Designing a minibinder against Emticicia LptC

The target is the LPS export ABC transporter periplasmic protein LptC from Emticicia.

Target sequence: MRTVLLLFLFLASCTQSENKIQSKTYYDLAGLINQQISDLSAKKPLVEKTVVLAHKQERIETKDIDWNKELELFLQADLNKQSYQSGYTIDTKDKRVSYQLKAGEKLSVTQLLIEFDEKDLPKHIEATMHTNNYLYESDKKLTADLVNNQLKSYKIEGYKELFIGSRKNFSVEGKIKN

Starting minibinder sequence: NKDKEKKKIQKKITKIQKEIVKIYKEGGSDAKKQLKKNKDLKKEFKELQEDLKDFKDDPDLQEQIEGISEVMKKISE

This is the structural model for those sequences.
Amino acid sequence: MRTVLLLFLFLASCTQSENKIQSKTYYDLAGLINQQISDLSAKKPLVEKTVVLAHKQERIETKDIDWNKELELFLQADLNKQSYQSGYTIDTKDKRVSYQLKAGEKLSVTQLLIEFDEKDLPKHIEATMHTNNYLYESDKKLTADLVNNQLKSYKIEGYKELFIGSRKNFSVEGKIKN
Amino acid sequence: NKDKEKKKIQKKITKIQKEIVKIYKEGGSDAKKQLKKNKDLKKEFKELQEDLKDFKDDPDLQEQIEGISEVMKKISE
């Protein structure tokens, strides 16, 4: 059962984003998330984690979290990759920046939005990811909330539908205590 | 050139995806057996996984590889 959840999230396969140090066209989401991973891995806070797969829900409280693995999808939502260059329109407003995948582009991240607090620190992140091919369709929504540049909660929800099966909905939500 | 290599990898992925769909649709009740016997497909998939060692940080390609594995597992059940 846990193997299915890990496989479903695809978290283990995308750990090699560290060499993306070049001029940043878009908001540096990878930088922000890597800082959170470092801080959380050192602090090892108590987390209330709720996982829903299909109709089955599990809730645990734990300090034992591999934050690289846990937040890997947020790293994948970073737009500062060479193949993503020029793929997005940018909408900048006071305390908010959003990116929308341009028509005709075939990249997995379809939207990224960051909202900032009164000190211009990130307070809310939303991203959407979509894939459709001969074997499956998947859609993911990522959300994160921060206070004073510290992650307080995160959620990953969506579905994956193999061509030989029913749609499997999922969600993972973590609320960081202390 | 990473862009050119990614395009080649994507073509290999798409080819394998189509082959799996064909095996499933044409095999009917025999799809599991036909998949198991298809040594060319297994060789192509293994070669694809080797090609992806340089693309471990590409989430689009990694998700597609996992999708191939998941579907092959479902057909084999």

All structures and binding effects here are computed predictions, and experiments might show something different.

The first step changes Q to W at position 17, in the binder's first helix, and is predicted to weaken binding greatly. The glutamine lies against the target's N133, Y134 and L135, whereas the tryptophan variant cannot be placed on the target with confidence. There are therefore no reliable new contacts to compare, but a plausible inference is that a large, rigid ring fits poorly where a slender side chain sat. The starting design remains the current lead.

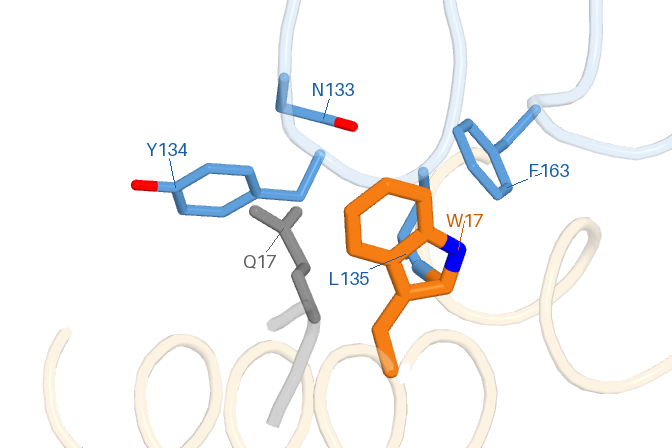
Q to W at position 17, with the old side chain in gray, the new one in orange and target residues N133, Y134, L135 and F163 in blue. Dashes in these pictures mark polar contacts in a single prediction; a bond that most other predictions lack is treated as absent in the text.

Next comes K to E at position 6, also in helix 1, and the predicted effect is neutral. The lysine only grazes the target's S83, and the glutamate makes no lasting contact. Even a reversal of charge seems to matter little at so marginal a position, and the change is not kept.

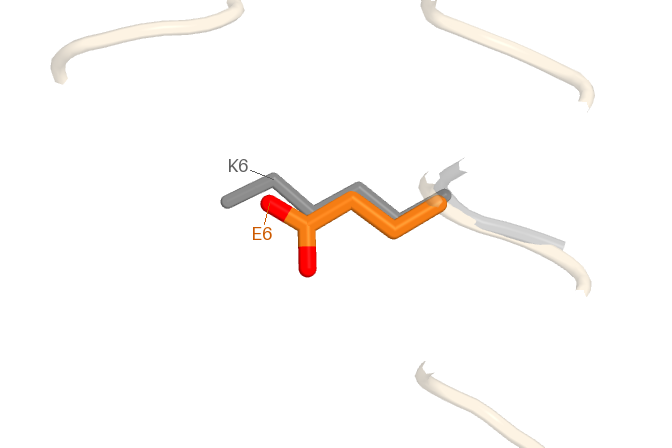
K to E at position 6, with the old binder overlaid on the new pose and no target residue near enough to draw.

Changing I to L at position 68, in helix 4, is predicted to weaken binding. Both side chains rest on the target's L135, but the contacts around them shift. Binder I20 gains a contact with target F163, while binder E63 stops packing against target Y136 and binder I75 loses target I164. Leucine has the same size as isoleucine but branches farther from the backbone, which may be enough to alter how the helix settles. Isoleucine stays.

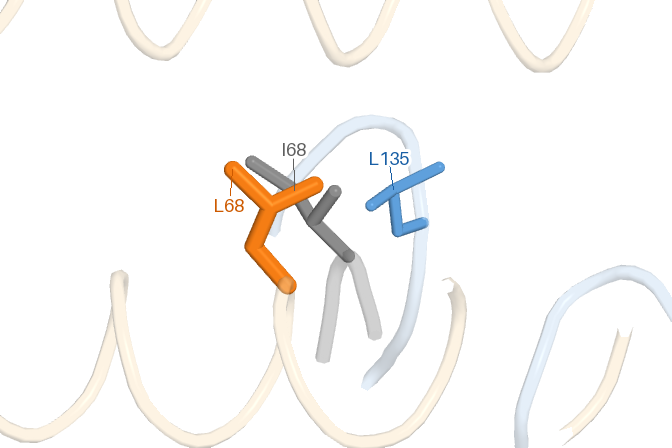
I to L at position 68, shown with target L135.

With D to N at position 58, in the loop before helix 4, predicted binding is essentially unchanged. Neither residue holds a contact with the target, so removing the negative charge has no evident interaction to disturb. The current lead keeps its aspartate.

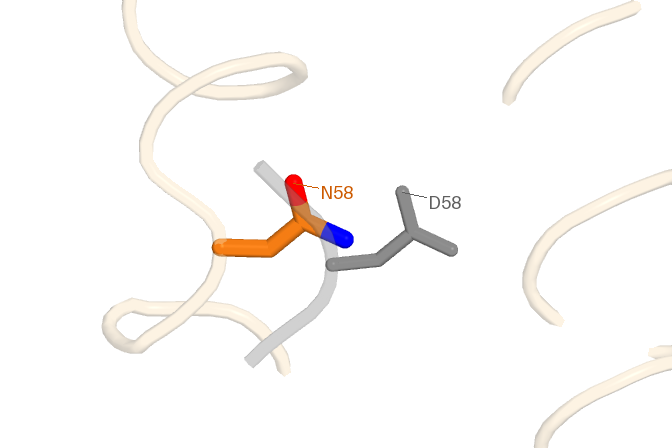
D to N at position 58, with no target residue close enough to show.

In the same loop, K to N at position 56 has no appreciable predicted effect. The long, positive lysine has no stable partner on the target, and the short, neutral asparagine finds none either. The change is set aside.

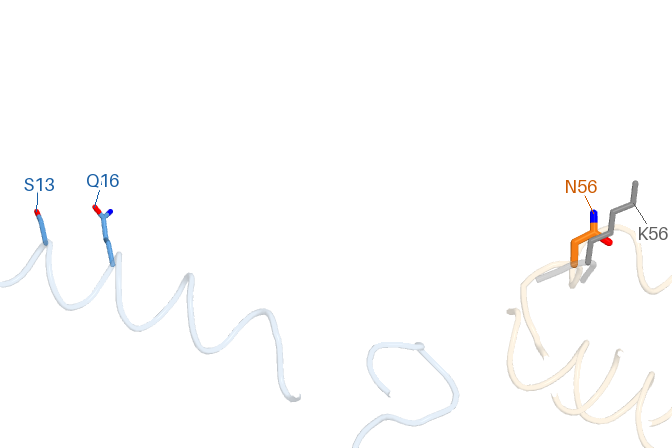
K to N at position 56, shown with target S13 and Q16.

The following step makes K to Q at position 56, and predicted binding holds about level. Glutamine makes no lasting target contact, yet the binder's pose shifts. Binder P59 picks up target E72 and L73, and binder E63 gains a backbone hydrogen bond with target K160. Meanwhile, binder D60 loses its hydrogen bond to target S108, and E63 loses its bonds to target T131 and the Y136 backbone link. These gains and losses may roughly cancel, and the current lead stands.

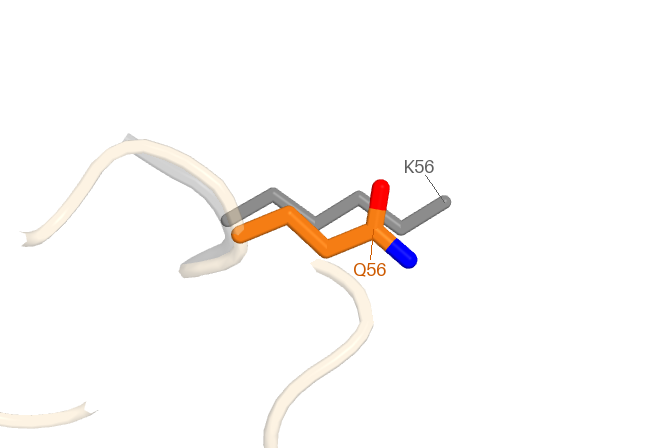
K to Q at position 56, with the old binder superimposed on the new pose and no target residue within drawing range.

For Y to K at position 24, in helix 1, the predicted effect is neutral. Tyrosine packs against the target's F163 and I164, and so does lysine. A lysine carries its charge at the end of a hydrocarbon chain, and that chain can probably stand in for the ring against these nonpolar residues. Tyrosine is retained.

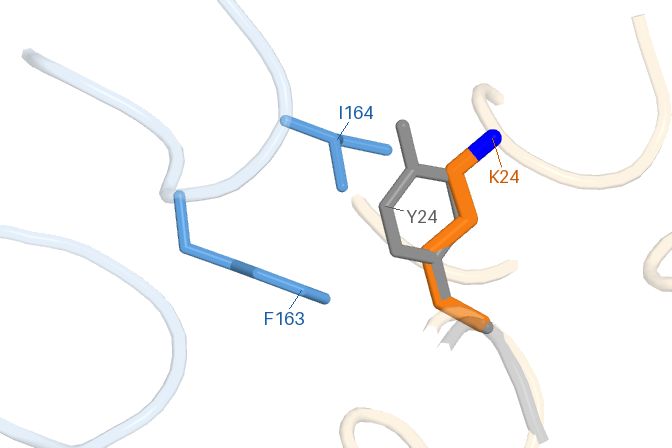
Y to K at position 24, beside target F163 and I164.

Back in helix 1, Q to M at position 17 is predicted to leave binding much as it is. Methionine keeps the contacts with target N133 and L135, though not the one with Y134. Like glutamine, it is flexible and of moderate size, so its acceptance suggests that shape matters more here than a polar amide. The change is not carried forward.

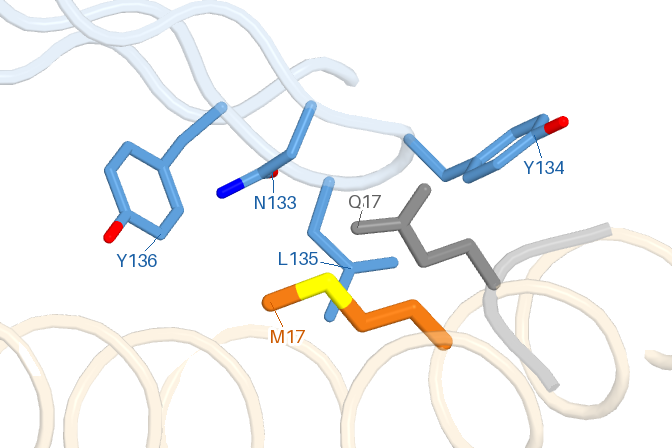
Q to M at position 17, with target N133, Y134, L135 and Y136.

Near the start of helix 1, K to Y at position 2 is predicted to strengthen binding. The lysine has no settled contact with the target, while the tyrosine lies against Q82 in a target loop. An aromatic ring offers a flat surface on which a glutamine side chain can rest, and this added packing is the likely source of the gain. The design with Y2 becomes the current lead.

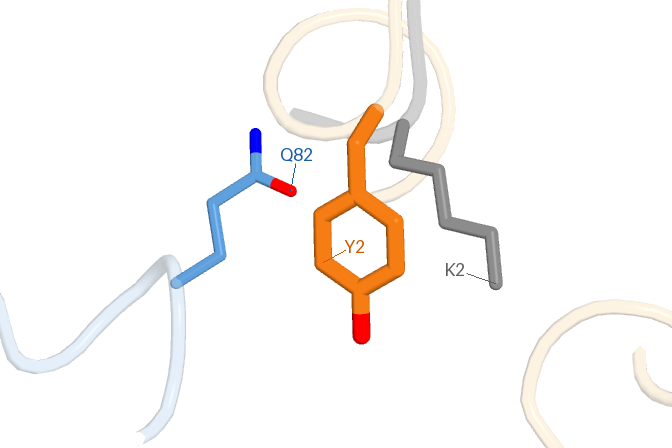
K to Y at position 2, next to target Q82.

The next step is K to W at position 42, in helix 3, and the predicted effect is negative. Neither side chain makes a persistent contact with the target, so the contacts do not explain the result. Replacing a charged residue with a large hydrophobic one could affect the binder's own fold, but that is conjecture. Lysine stays.

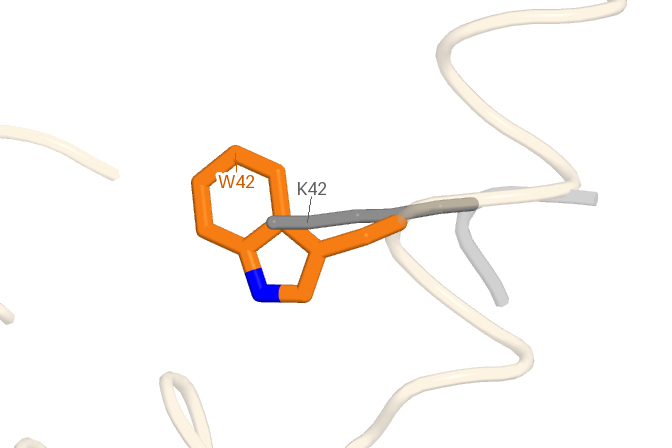
K to W at position 42, where no target residue is near enough to appear.

Changing I to Q at position 20, in helix 1, is predicted to weaken binding sharply. Glutamine still reaches the target's L135, as isoleucine does, but binder I75 loses its contact with target I164. A polar amide pressed against a leucine gives up hydrogen bonds to water and gets none back from that side chain, which probably accounts for much of the cost. Keeping a contact is not the same as keeping its chemistry, and the current lead retains I20.

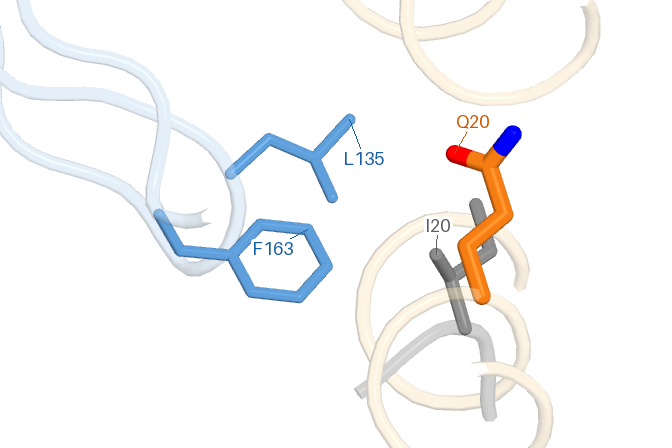
I to Q at position 20, with target L135 and F163.

With K to W at position 18, in helix 1, there is little predicted change in binding. Both residues lie against the target's Y134, and the neighboring binder Q17, which does not touch Y134 in the current lead, now does. The position evidently has room for a large ring, but the extra surface brings no clear benefit. The change is left behind.

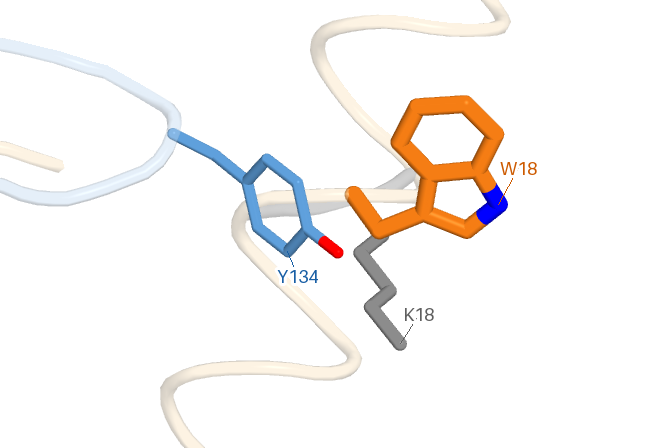
K to W at position 18, alongside target Y134.

One residue earlier, Q to H at position 17 has a strongly negative predicted effect. In the current lead the glutamine touches target N133 and L135, and histidine touches these and Y134 too, so lost contacts are not the explanation. Taken with the tryptophan and methionine variants, the result suggests that this site accepts a flexible chain but accommodates a rigid ring poorly. Glutamine stays.

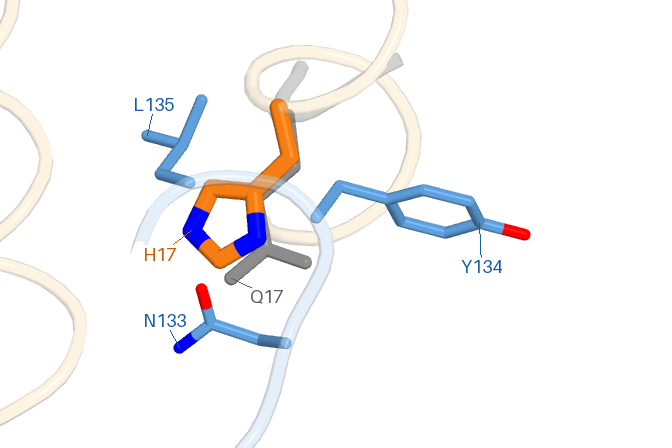
Q to H at position 17, with target N133, Y134 and L135.

At the start of helix 4, P to D at position 59 is predicted to strengthen binding substantially. In the current lead the proline packs against target Q76 and K81. Aspartate keeps the Q76 contact and forms a salt bridge with K81, giving that positive charge a partner that proline cannot provide. Elsewhere, binder D3 gains a hydrogen bond to target S83, and binder E63 loses one to target S138. The salt bridge is the most likely reason for the gain, and the design carrying Y2 and D59 becomes the current lead.

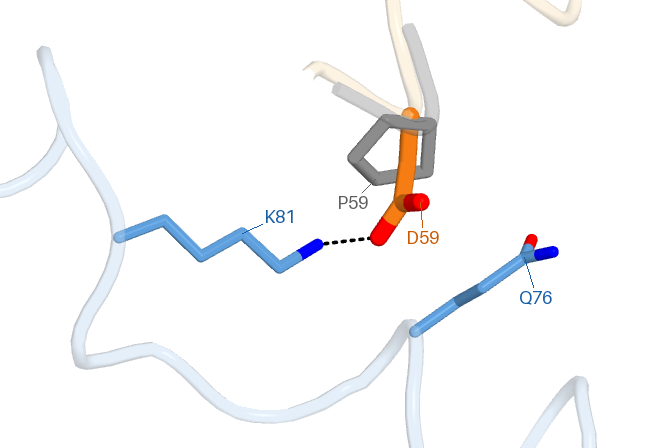
P to D at position 59, with target Q76 and K81.

For D to L at position 3, in helix 1, predicted binding stays about the same. The aspartate's hydrogen bond to target S83 gives way to simple packing by leucine, while binder K6 now both touches S83 and hydrogen-bonds to it. The lysine may be compensating, which would make the bond from position 3 replaceable. The current lead keeps D3.

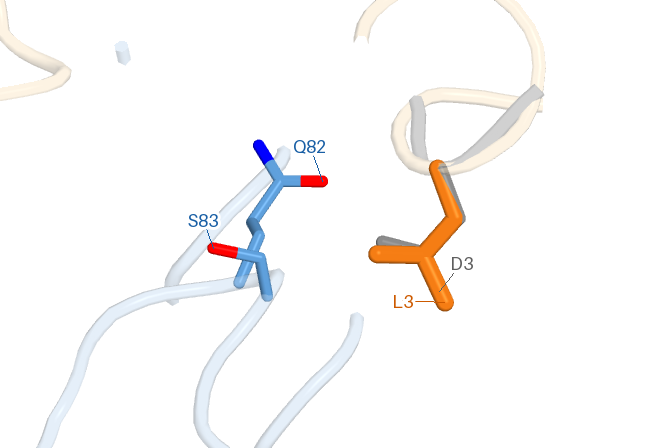
D to L at position 3, near target Q82 and S83.

Changing Y to L at position 2, in the same helix, is predicted to weaken binding. Leucine does not sustain the tyrosine's contact with target Q82, and binder D3 loses its hydrogen bond to target S83. Since neither lysine nor leucine holds Q82, the benefit of tyrosine probably comes from its broad ring and not from hydrophobicity alone. Tyrosine stays.

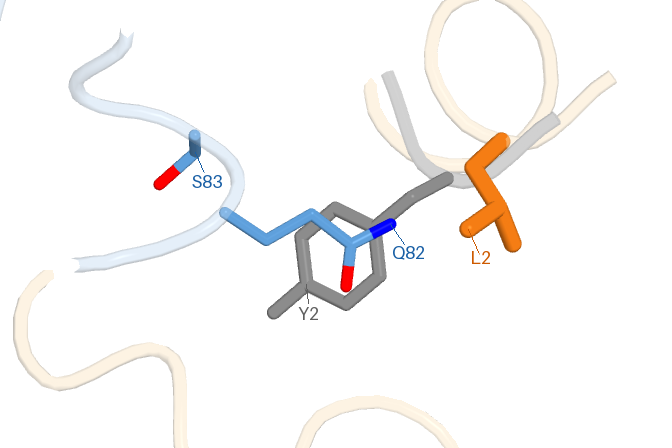
Y to L at position 2, near target Q82 and S83.

The best design overall carries two changes, K to Y at position 2 and P to D at position 59. It is predicted to bind far more strongly than the starting design, and its interface is modelled with confidence.

Final sequence: NYDKEKKKIQKKITKIQKEIVKIYKEGGSDAKKQLKKNKDLKKEFKELQEDLKDFKDDDDLQEQIEGISEVMKKISE

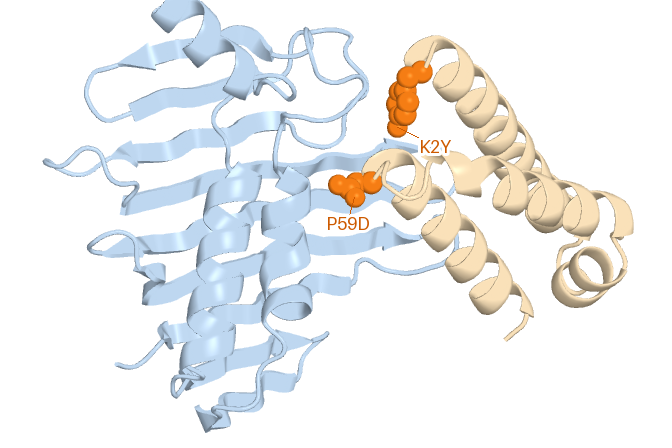
The whole final complex, with the target in pale blue, the binder in pale orange and the side chains that differ from the start as orange spheres.

The predictions favor a binder that covers the target's largely nonpolar patch of Y134, L135, L162, F163 and I164 with helices 1 and 4. Binder I20 and I68 both meet target L135, and isoleucine is preferred at each over the alternative tried. Binder position 17 favors a flexible side chain such as glutamine or methionine, while positions 18 and 24 accept either lysine or the aromatic residue tried there. Binder T14, V21, V71 and K74 also pack on this patch, although no step tests them.

Around the patch, the predictions favor acidic residues facing the target's lysines. The clearest case is binder D59 with target K81. Binder E63 and E70 likewise pair with target K140 and K160, and binder D60 hydrogen-bonds to target Y84 and S108, though these residues are never varied. At binder position 2, tyrosine against target Q82 is preferred to lysine or leucine, while positions 3, 6, 56 and 58 are indifferent to the changes tried. The choices to avoid, by these predictions, are a ring at position 17, a polar residue such as glutamine at 20, leucine at 68 or 2, and tryptophan at 42.